Engineer: The target is the Sporulation initiation factor Spo0A C-terminal domain-containing protein from Evtepia gabavorous.

Target sequence: MNAIIQDIMRPFGVTPRYAGFPMLVASVELYLEDPNRLSAVIDEIYKPAAKRCRCTSDNVERNIRTIIQQAWRKDPAKLREMAGYTLFTYPKVSEFIEIIAREAEKRKKSSV

Starting minibinder: SKFAQLEREFLQALRSLDEEYAENRARGGSMTAEEFEERRRLIIENYPIFRAQLLEEYEREYLQ

In silico complex, binder last:
């Protein structure tokens, strides 16, 4: 999962050196284990991800948002294409987790 | 129509942001009022830009 998300994020100029990168990976993995976790994102995604990353749930949310803002600044058209719907602004963190998770699953199926 | 769909997407984006901010405040999330206002402003500013683009596409396809 980490390598796939690196490939997804590379065109946006986001590398594993972003503090939020491991937090994003953990959040996507938690989502893929149980998509219902997005119905209570703070308790079901941010807090478990924060435990894995040895930080706070606020840090998870803020650092992932920084990644989202960078992706939007770099290539908003590509982010909109990945989303599959109109983005008038950068997406919220829960939406971004879903968008990245869907792209990661597509790439797993297409890896030959 | 594509114009009606764009308006529905715009209104949904505003509603979704309001809901996210309310949930964030209720559960101690990290979205500040400044972040909320910035995102709200972007939605409001970008909608007429997208609508103008859609109108230009319509004029090229149906009015020439």
């Amino acid at each position: 999962m980490n390598a796939i998300i690196q490939d997804i994020m590379r065109p946006f100029g986001v590398t594993p050196r972003y503090a939020g990168f491991p937090m994003l990976v953990a959040s996507v993995e938690l989502y893929l284990e149980d998509p219902n976790r997005l119905s209570a994102v703070i308790d079901e995604i941010y807090k478990p991800a924060a435990k894995r990353c040895r930080c706070t749930s606020d840090n998870v949310e803020r650092n992932i948002r920084t990644i989202i803002q960078q992706a939007w600044r770099k290539d908003p058209a590509k982010l909109r294409e990945m989303a599959g719907y109109t983005l008038f602004t950068y997406p919220k963190v829960s939406e971004f987790i879903e968008i990245i998770a869907r792209e990661a699953e597509k790439r797993k199926k297409s890896s030959v | 129509s594509k114009f009606a769909q764009l308006e529905r997407e715009f209104l949904q984006a505003l509603r979704s942001l309001d809901e996210e901010y309310a949930e964030n405040r209720a559960r101690g999330g990290s979205m500040t009022a400044e972040e909320f206002e910035e995102r709200r402003r972007l939605i409001i500013e970008n909608y007429p830009i997208f609508r103008a683009q859609l109108l230009e596409e319509y004029e090229r396809e149906y009015l020439q």

Analyst: None of these binders has been made or tested, so every structure and outcome here is computed rather than measured.

Engineer: What does F10K do in the binder's first helix?

Analyst: Computed binding stays about level. Lysine rests against target F88 as phenylalanine did, perhaps using the hydrocarbon part of its side chain. Elsewhere, binder E35 adds contact with target R65, while binder R39 loses a hydrogen bond to the backbone of target Y90. The starting design remains the parent sequence.

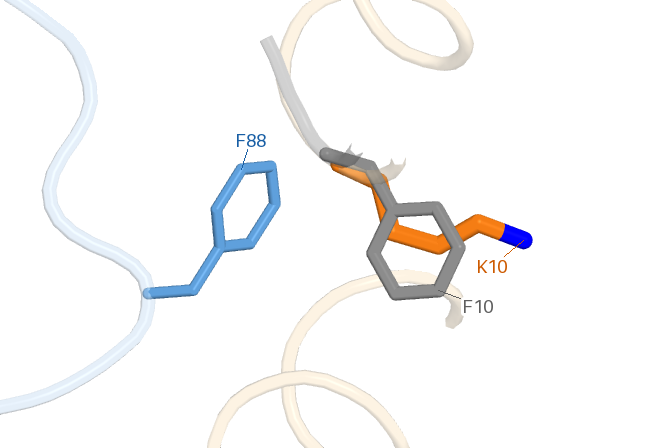
F10K beside target F88, with the old side chain in gray, the new one in orange and target residues in blue. These views use one predicted model apiece and draw its polar contacts as dashes; some don't hold up in repeat predictions, and the text doesn't count them.

Engineer: And E59R, late in the second helix?

Analyst: The design ranks about the same. Neither side chain makes lasting contact with the target, so the reversed charge probably has nothing to act on.

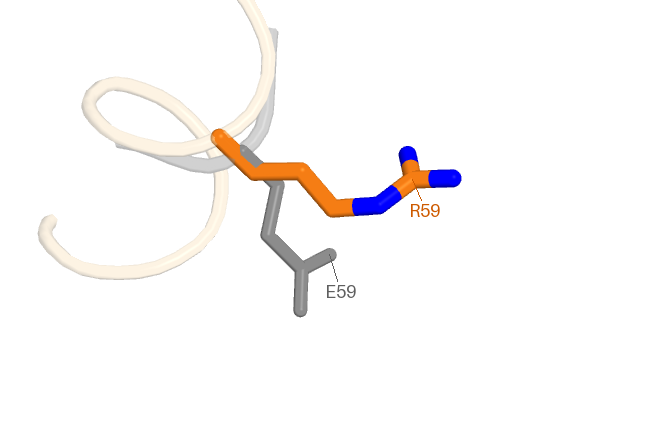
E59R, with no target residue near enough to draw.

Engineer: What about the same reversal earlier in that helix, E35R?

Analyst: Predicted binding hardly moves. Binder E35 forms salt bridges with target R62 and R65, whereas arginine lies against R65, positive charge beside positive charge. That looks costly, and the contacts don't explain why it is tolerated. The swap is not kept.

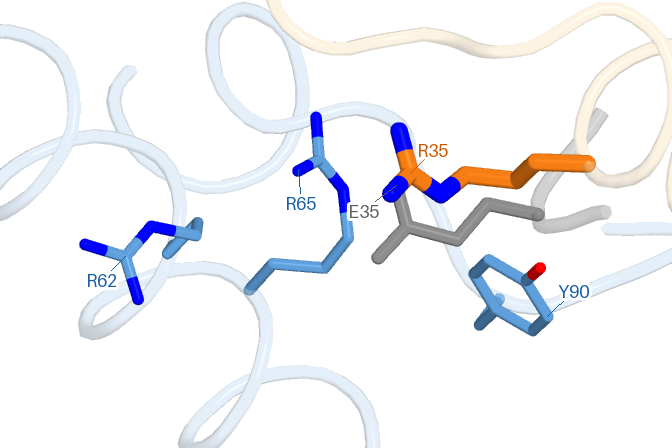
E35R with target R62, R65 and Y90.

Engineer: How does N24Y fare in the first helix?

Analyst: It ranks roughly level with the parent sequence, which stays in place. Binder N24 hydrogen-bonds to target E61, but the tyrosine design's pose is too uncertain to say what replaces that bond.

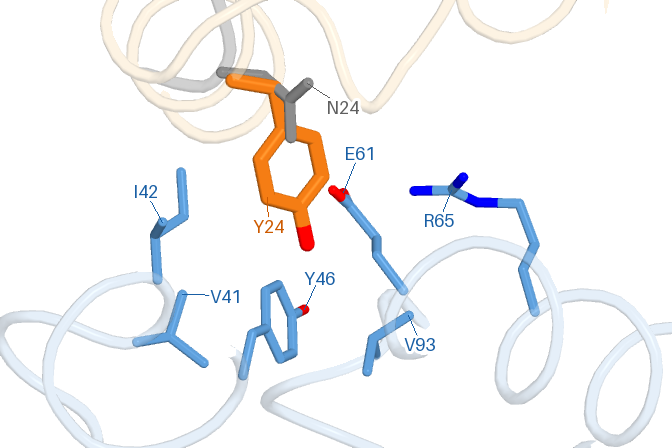
N24Y laid onto the earlier design's pose, with target V41, I42, Y46, E61, R65 and V93.

Engineer: What happens with R39Q in the second helix?

Analyst: The modelled interface improves greatly. Arginine lies against target Y90 and K92 and hydrogen-bonds to the Y90 backbone. Glutamine keeps the Y90 contacts, leaves K92 and adds a hydrogen bond to target T89. A shorter, neutral amide plausibly suits this loop, and it removes a positive charge from beside K92.

Binder S16 and E23 also gain hydrogen bonds involving backbone atoms, with target K92 and V41 respectively, while binder I43 loses touch with T89. This design becomes the parent sequence.

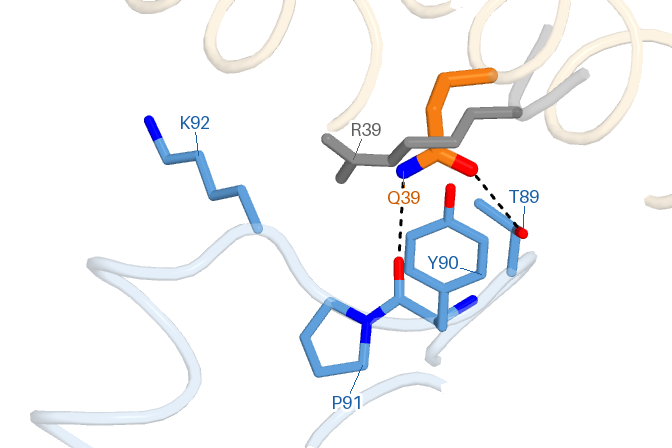
R39Q with target T89, Y90, P91 and K92.

Engineer: Near the start of the first helix, what does L6N do?

Analyst: It is predicted to weaken binding. Leucine sits against target T86 and F88, and asparagine only grazes them. The smaller polar group probably covers the F88 ring less well, so leucine stays.

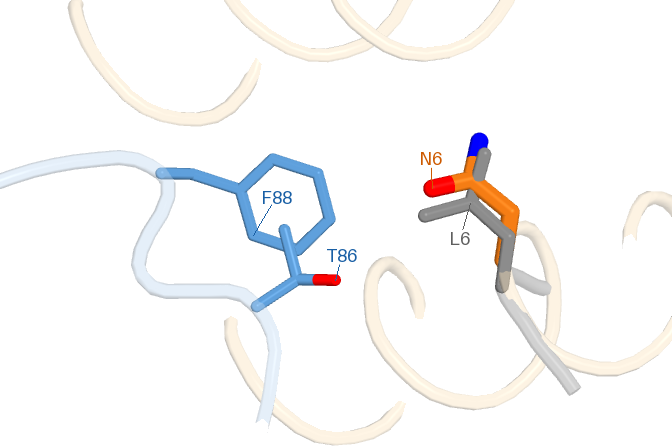
L6N with target T86 and F88.

Engineer: And E9Y, a turn further along?

Analyst: That design ranks lower. Glutamate hydrogen-bonds to target T86 and touches F88. Tyrosine spreads across target Y85, T86 and F88 but gives up the bond. Binder E20 gains a salt bridge to target R65, and binder I43 regains target T89, yet the lost hydrogen bond seems to matter more than the added contact.

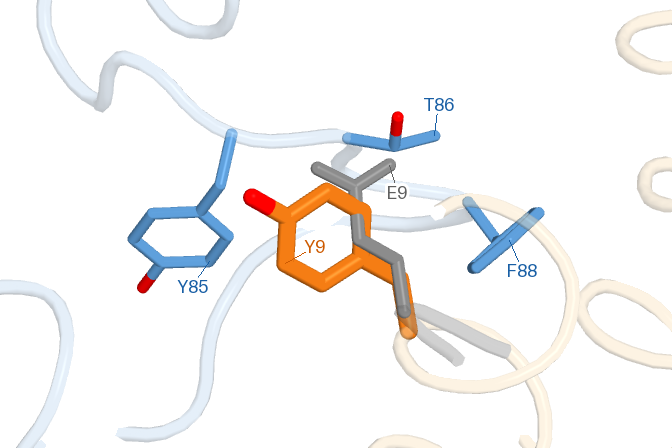
E9Y with target Y85, T86 and F88.

Engineer: What comes of F50L in the second helix?

Analyst: There is little change in computed binding. In the parent sequence, binder F50 reaches target R80, T86 and F88, while leucine reaches only F88. Binder S16 also loses its backbone-mediated bond with target K92, binder S30 its packing with target R62, and binder Q39 its bond to target T89. The contacts don't explain why these losses cost so little. Phenylalanine is retained.

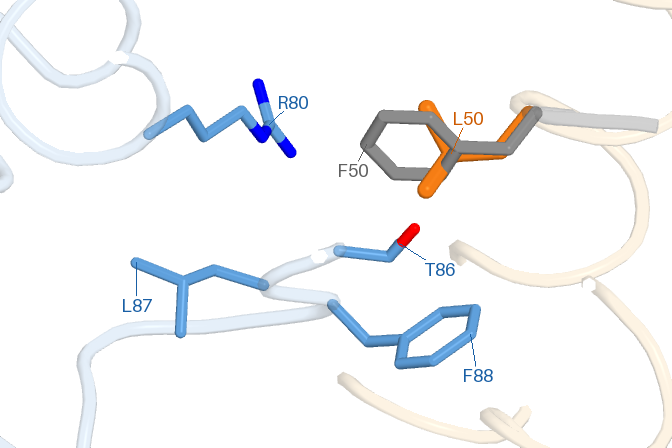
F50L with target R80, T86, L87 and F88.

Engineer: Back in the first helix, how does A13V compare?

Analyst: The modelled interface deteriorates. Both residues touch target F88, but branched valine takes more room and favors helices less, and either could disturb the fit. Binder E20 gains a salt bridge to target K92 and binder I43 meets target T89, while the bond from binder Q39 to T89 disappears. Alanine stays.

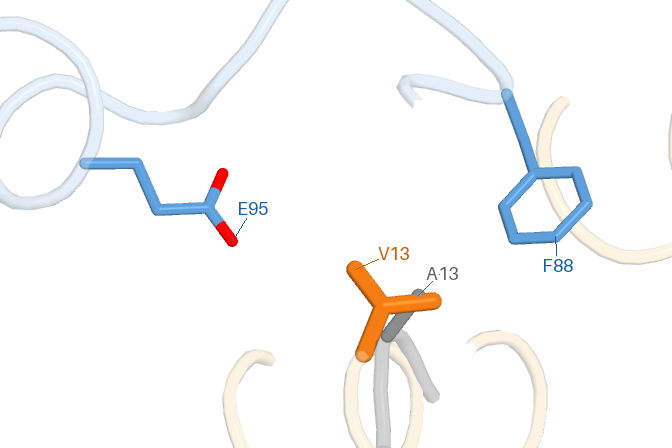
A13V with target F88 and E95.

Engineer: What about N46L in the second helix?

Analyst: Computed binding goes down sharply. Binder N46 lies against target F88 and hydrogen-bonds to its backbone, which a leucine side chain cannot do. The new design has no reliable pose, so I can only infer that this bond helps hold the binder on the loop.

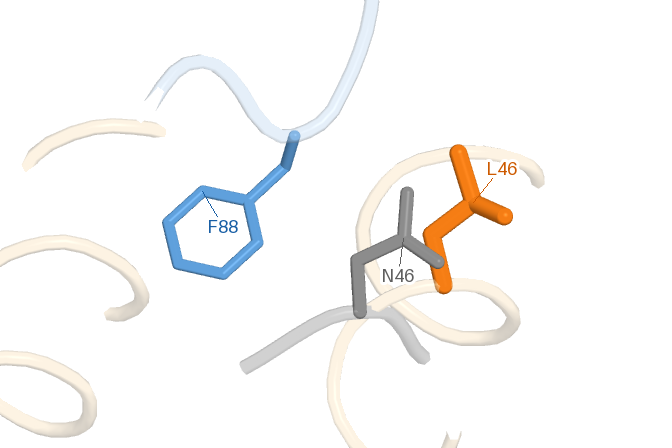
N46L with target F88.

Engineer: And E20K in the first helix?

Analyst: It is expected to reduce affinity substantially. Binder E20 rests against target K92 and sits near the like-charged target E61. Lysine would remove that repulsion but could meet a new one from target K92 and R65. This is tentative, because the lysine design cannot be placed with confidence. Glutamate stays.

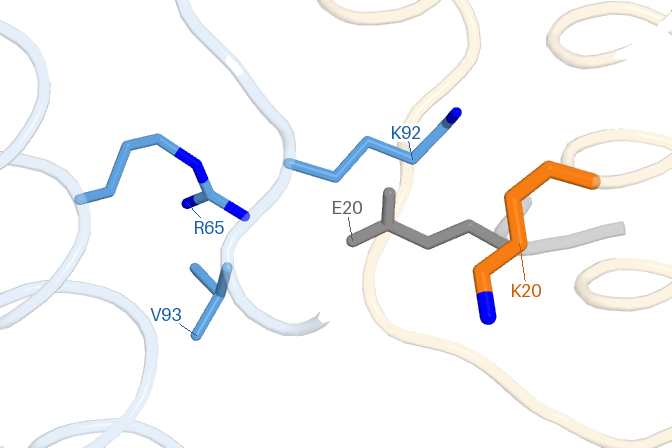
E20K with target R65, K92 and V93.

Engineer: Returning to binder position 50, what does F50E do?

Analyst: The ranking is essentially unchanged. Glutamate still touches target T86 and F88, and it forms a salt bridge with target R80 where the ring simply lay against it. Since leucine is tolerated too, this position seems to need neither an aromatic ring nor a charge. The parent sequence still carries only R39Q.

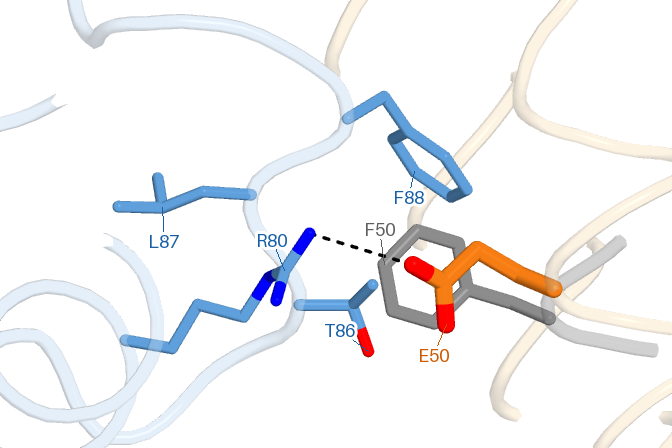
F50E with target R80, T86, L87 and F88.

Engineer: How does L42E fare in the same helix?

Analyst: This design ranks far higher. Leucine merely touches target T89, whereas glutamate keeps that contact and hydrogen-bonds to both T89 and target W72. The threonine hydroxyl and tryptophan ring NH are natural donors for a carboxylate, which probably explains the gain.

Other contacts shift too. Binder R27 forms a salt bridge with target E61, binder E35 bonds to target Q69, binder Q39 settles against T89, and binder E20 no longer crowds E61. Binder L6 loses target T86, and binder S16 loses its backbone-mediated bond with target K92. L42E joins R39Q in the parent sequence.

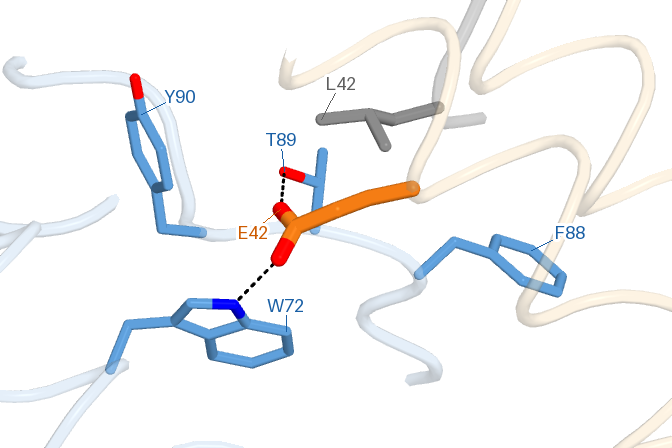
L42E with target W72, F88, T89 and Y90.

Engineer: What about T32S, in the loop between the binder's helices?

Analyst: Computed binding goes down. Neither threonine nor serine holds a contact with the target, and the only contact change is that binder E42 now leans on target W72. That doesn't account for the drop, and threonine stays.

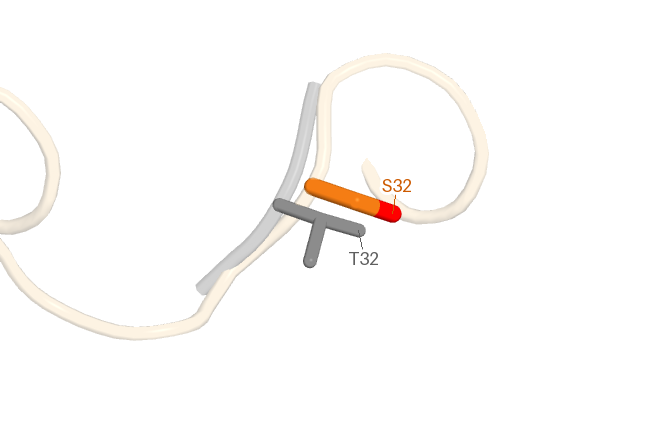
T32S, with no target residue within drawing range.

Engineer: And L63F, near the binder's C-terminus?

Analyst: It makes no appreciable difference to predicted binding. Neither residue engages the target, so the larger ring appears to have no surface to cover.

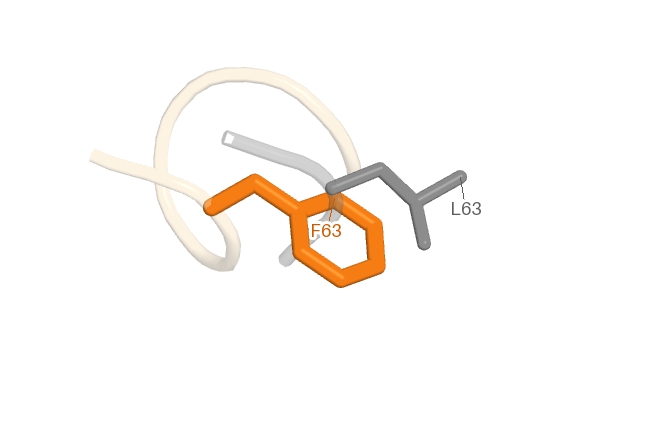
L63F, with no target residue close enough to show.

Engineer: What does E56R do in the second helix?

Analyst: The design ranks alongside the parent sequence. As at binder position 59, neither charge finds a consistent partner on the target. Neither this swap nor L63F is carried forward.

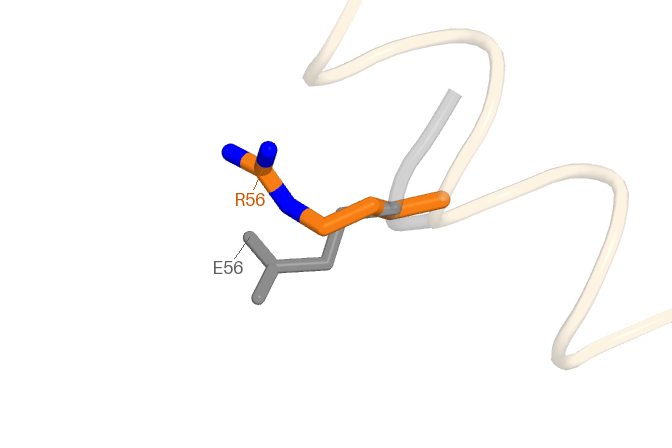
E56R, with no target residue near enough to appear.

Engineer: At binder position 9 again, how does E9Q compare?

Analyst: Expected affinity holds steady. Glutamine preserves both the hydrogen bond to target T86 and the contact with target F88. Together with the tyrosine result, that suggests the bond and the side chain's shape matter more than its charge. The parent sequence keeps glutamate.

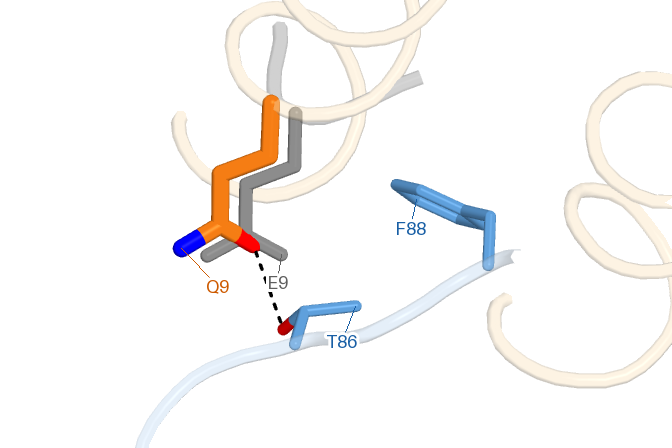
E9Q with target T86 and F88.

Engineer: What happens with S30G in the connecting loop?

Analyst: It is predicted to strengthen binding. Serine touches target R62 and hydrogen-bonds to target R65. Glycine gives up those contacts for a backbone hydrogen bond with R62, and neighboring binder G29 gains backbone bonds with target D58 and R65. Glycine permits backbone angles that other residues disfavor, which may let the loop settle against this charged helix. S30G enters the parent sequence.

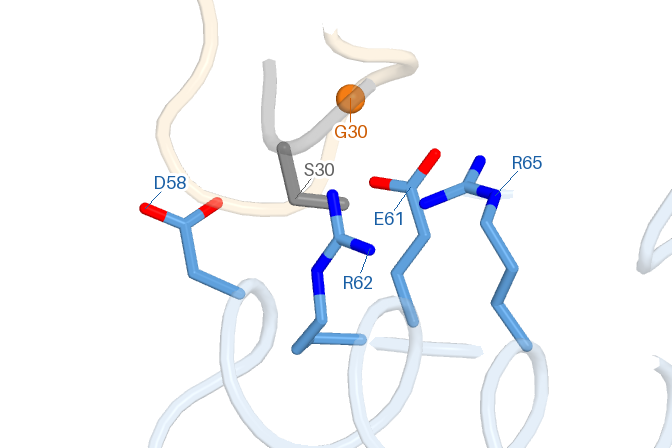
S30G with target D58, E61, R62 and R65.

Engineer: And E42L, restoring the original residue in the second helix?

Analyst: The modelled interface deteriorates badly. Leucine still touches target T89 but cannot hydrogen-bond to it or to target W72. The salt bridge from binder R27 to target E61 goes, as do the bonds from binder G29 to target D58 and binder E35 to target Q69. Binder L6 regains target T86, and binder E20 again approaches the like-charged E61. The reversal supports glutamate's importance even with G30 present, so it stays.

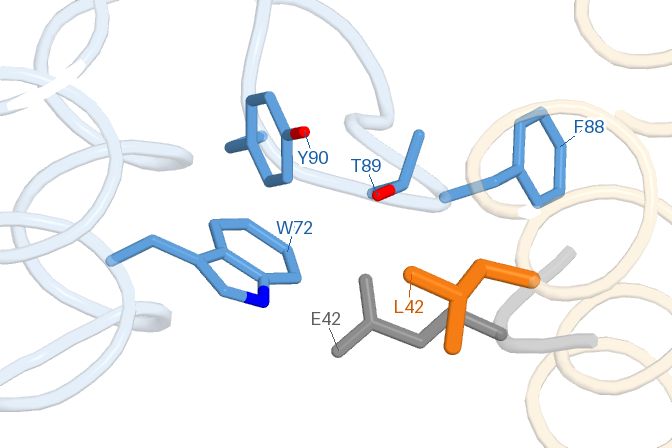
E42L with target W72, F88, T89 and Y90.

Engineer: Which design is best overall?

Analyst: The one carrying R39Q, L42E and S30G. It ranks far higher than the start, and its interface is predicted with confidence.

Final sequence: SKFAQLEREFLQALRSLDEEYAENRARGGGMTAEEFEEQRREIIENYPIFRAQLLEEYEREYLQ

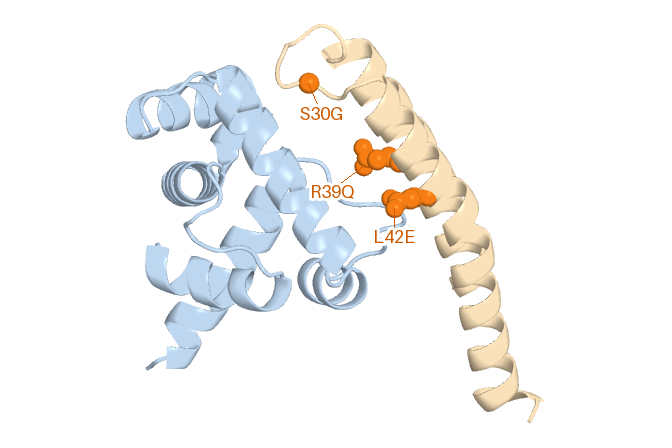
The whole final complex, with the target in pale blue, the binder in pale orange and side chains that differ from the start as orange spheres.

Engineer: So what does this target want from a binder?

Analyst: The predictions favor close packing around target F88, combined with well-placed hydrogen bonds along its loop. Binder L6, E9, F10, A13, I43, N46, Y47 and F50 gather around that ring. Within that group, the preference is for hydrophobic leucine at 6, small alanine at 13, glutamate or glutamine at 9 to bond with target T86, and asparagine at 46 to bond with the F88 backbone. Positions 10 and 50 are more forgiving.

The largest predicted gains come from binder Q39, a neutral amide bonding to target T89 and the Y90 backbone, and binder E42, a carboxylate bonding to target W72 and T89. Along the target's charged helix, the models favor glycine at binder position 30, with the loop backbone meeting D58, R62 and R65.

They disfavor leucine at binder positions 42 and 46, lysine at 20 near target K92, arginine at 39, extra bulk at 9 or 13, and asparagine at 6. Threonine is preferred to serine at 32 for reasons the contacts don't reveal, while the swaps at 56, 59 and 63, away from the target, offer no predicted benefit.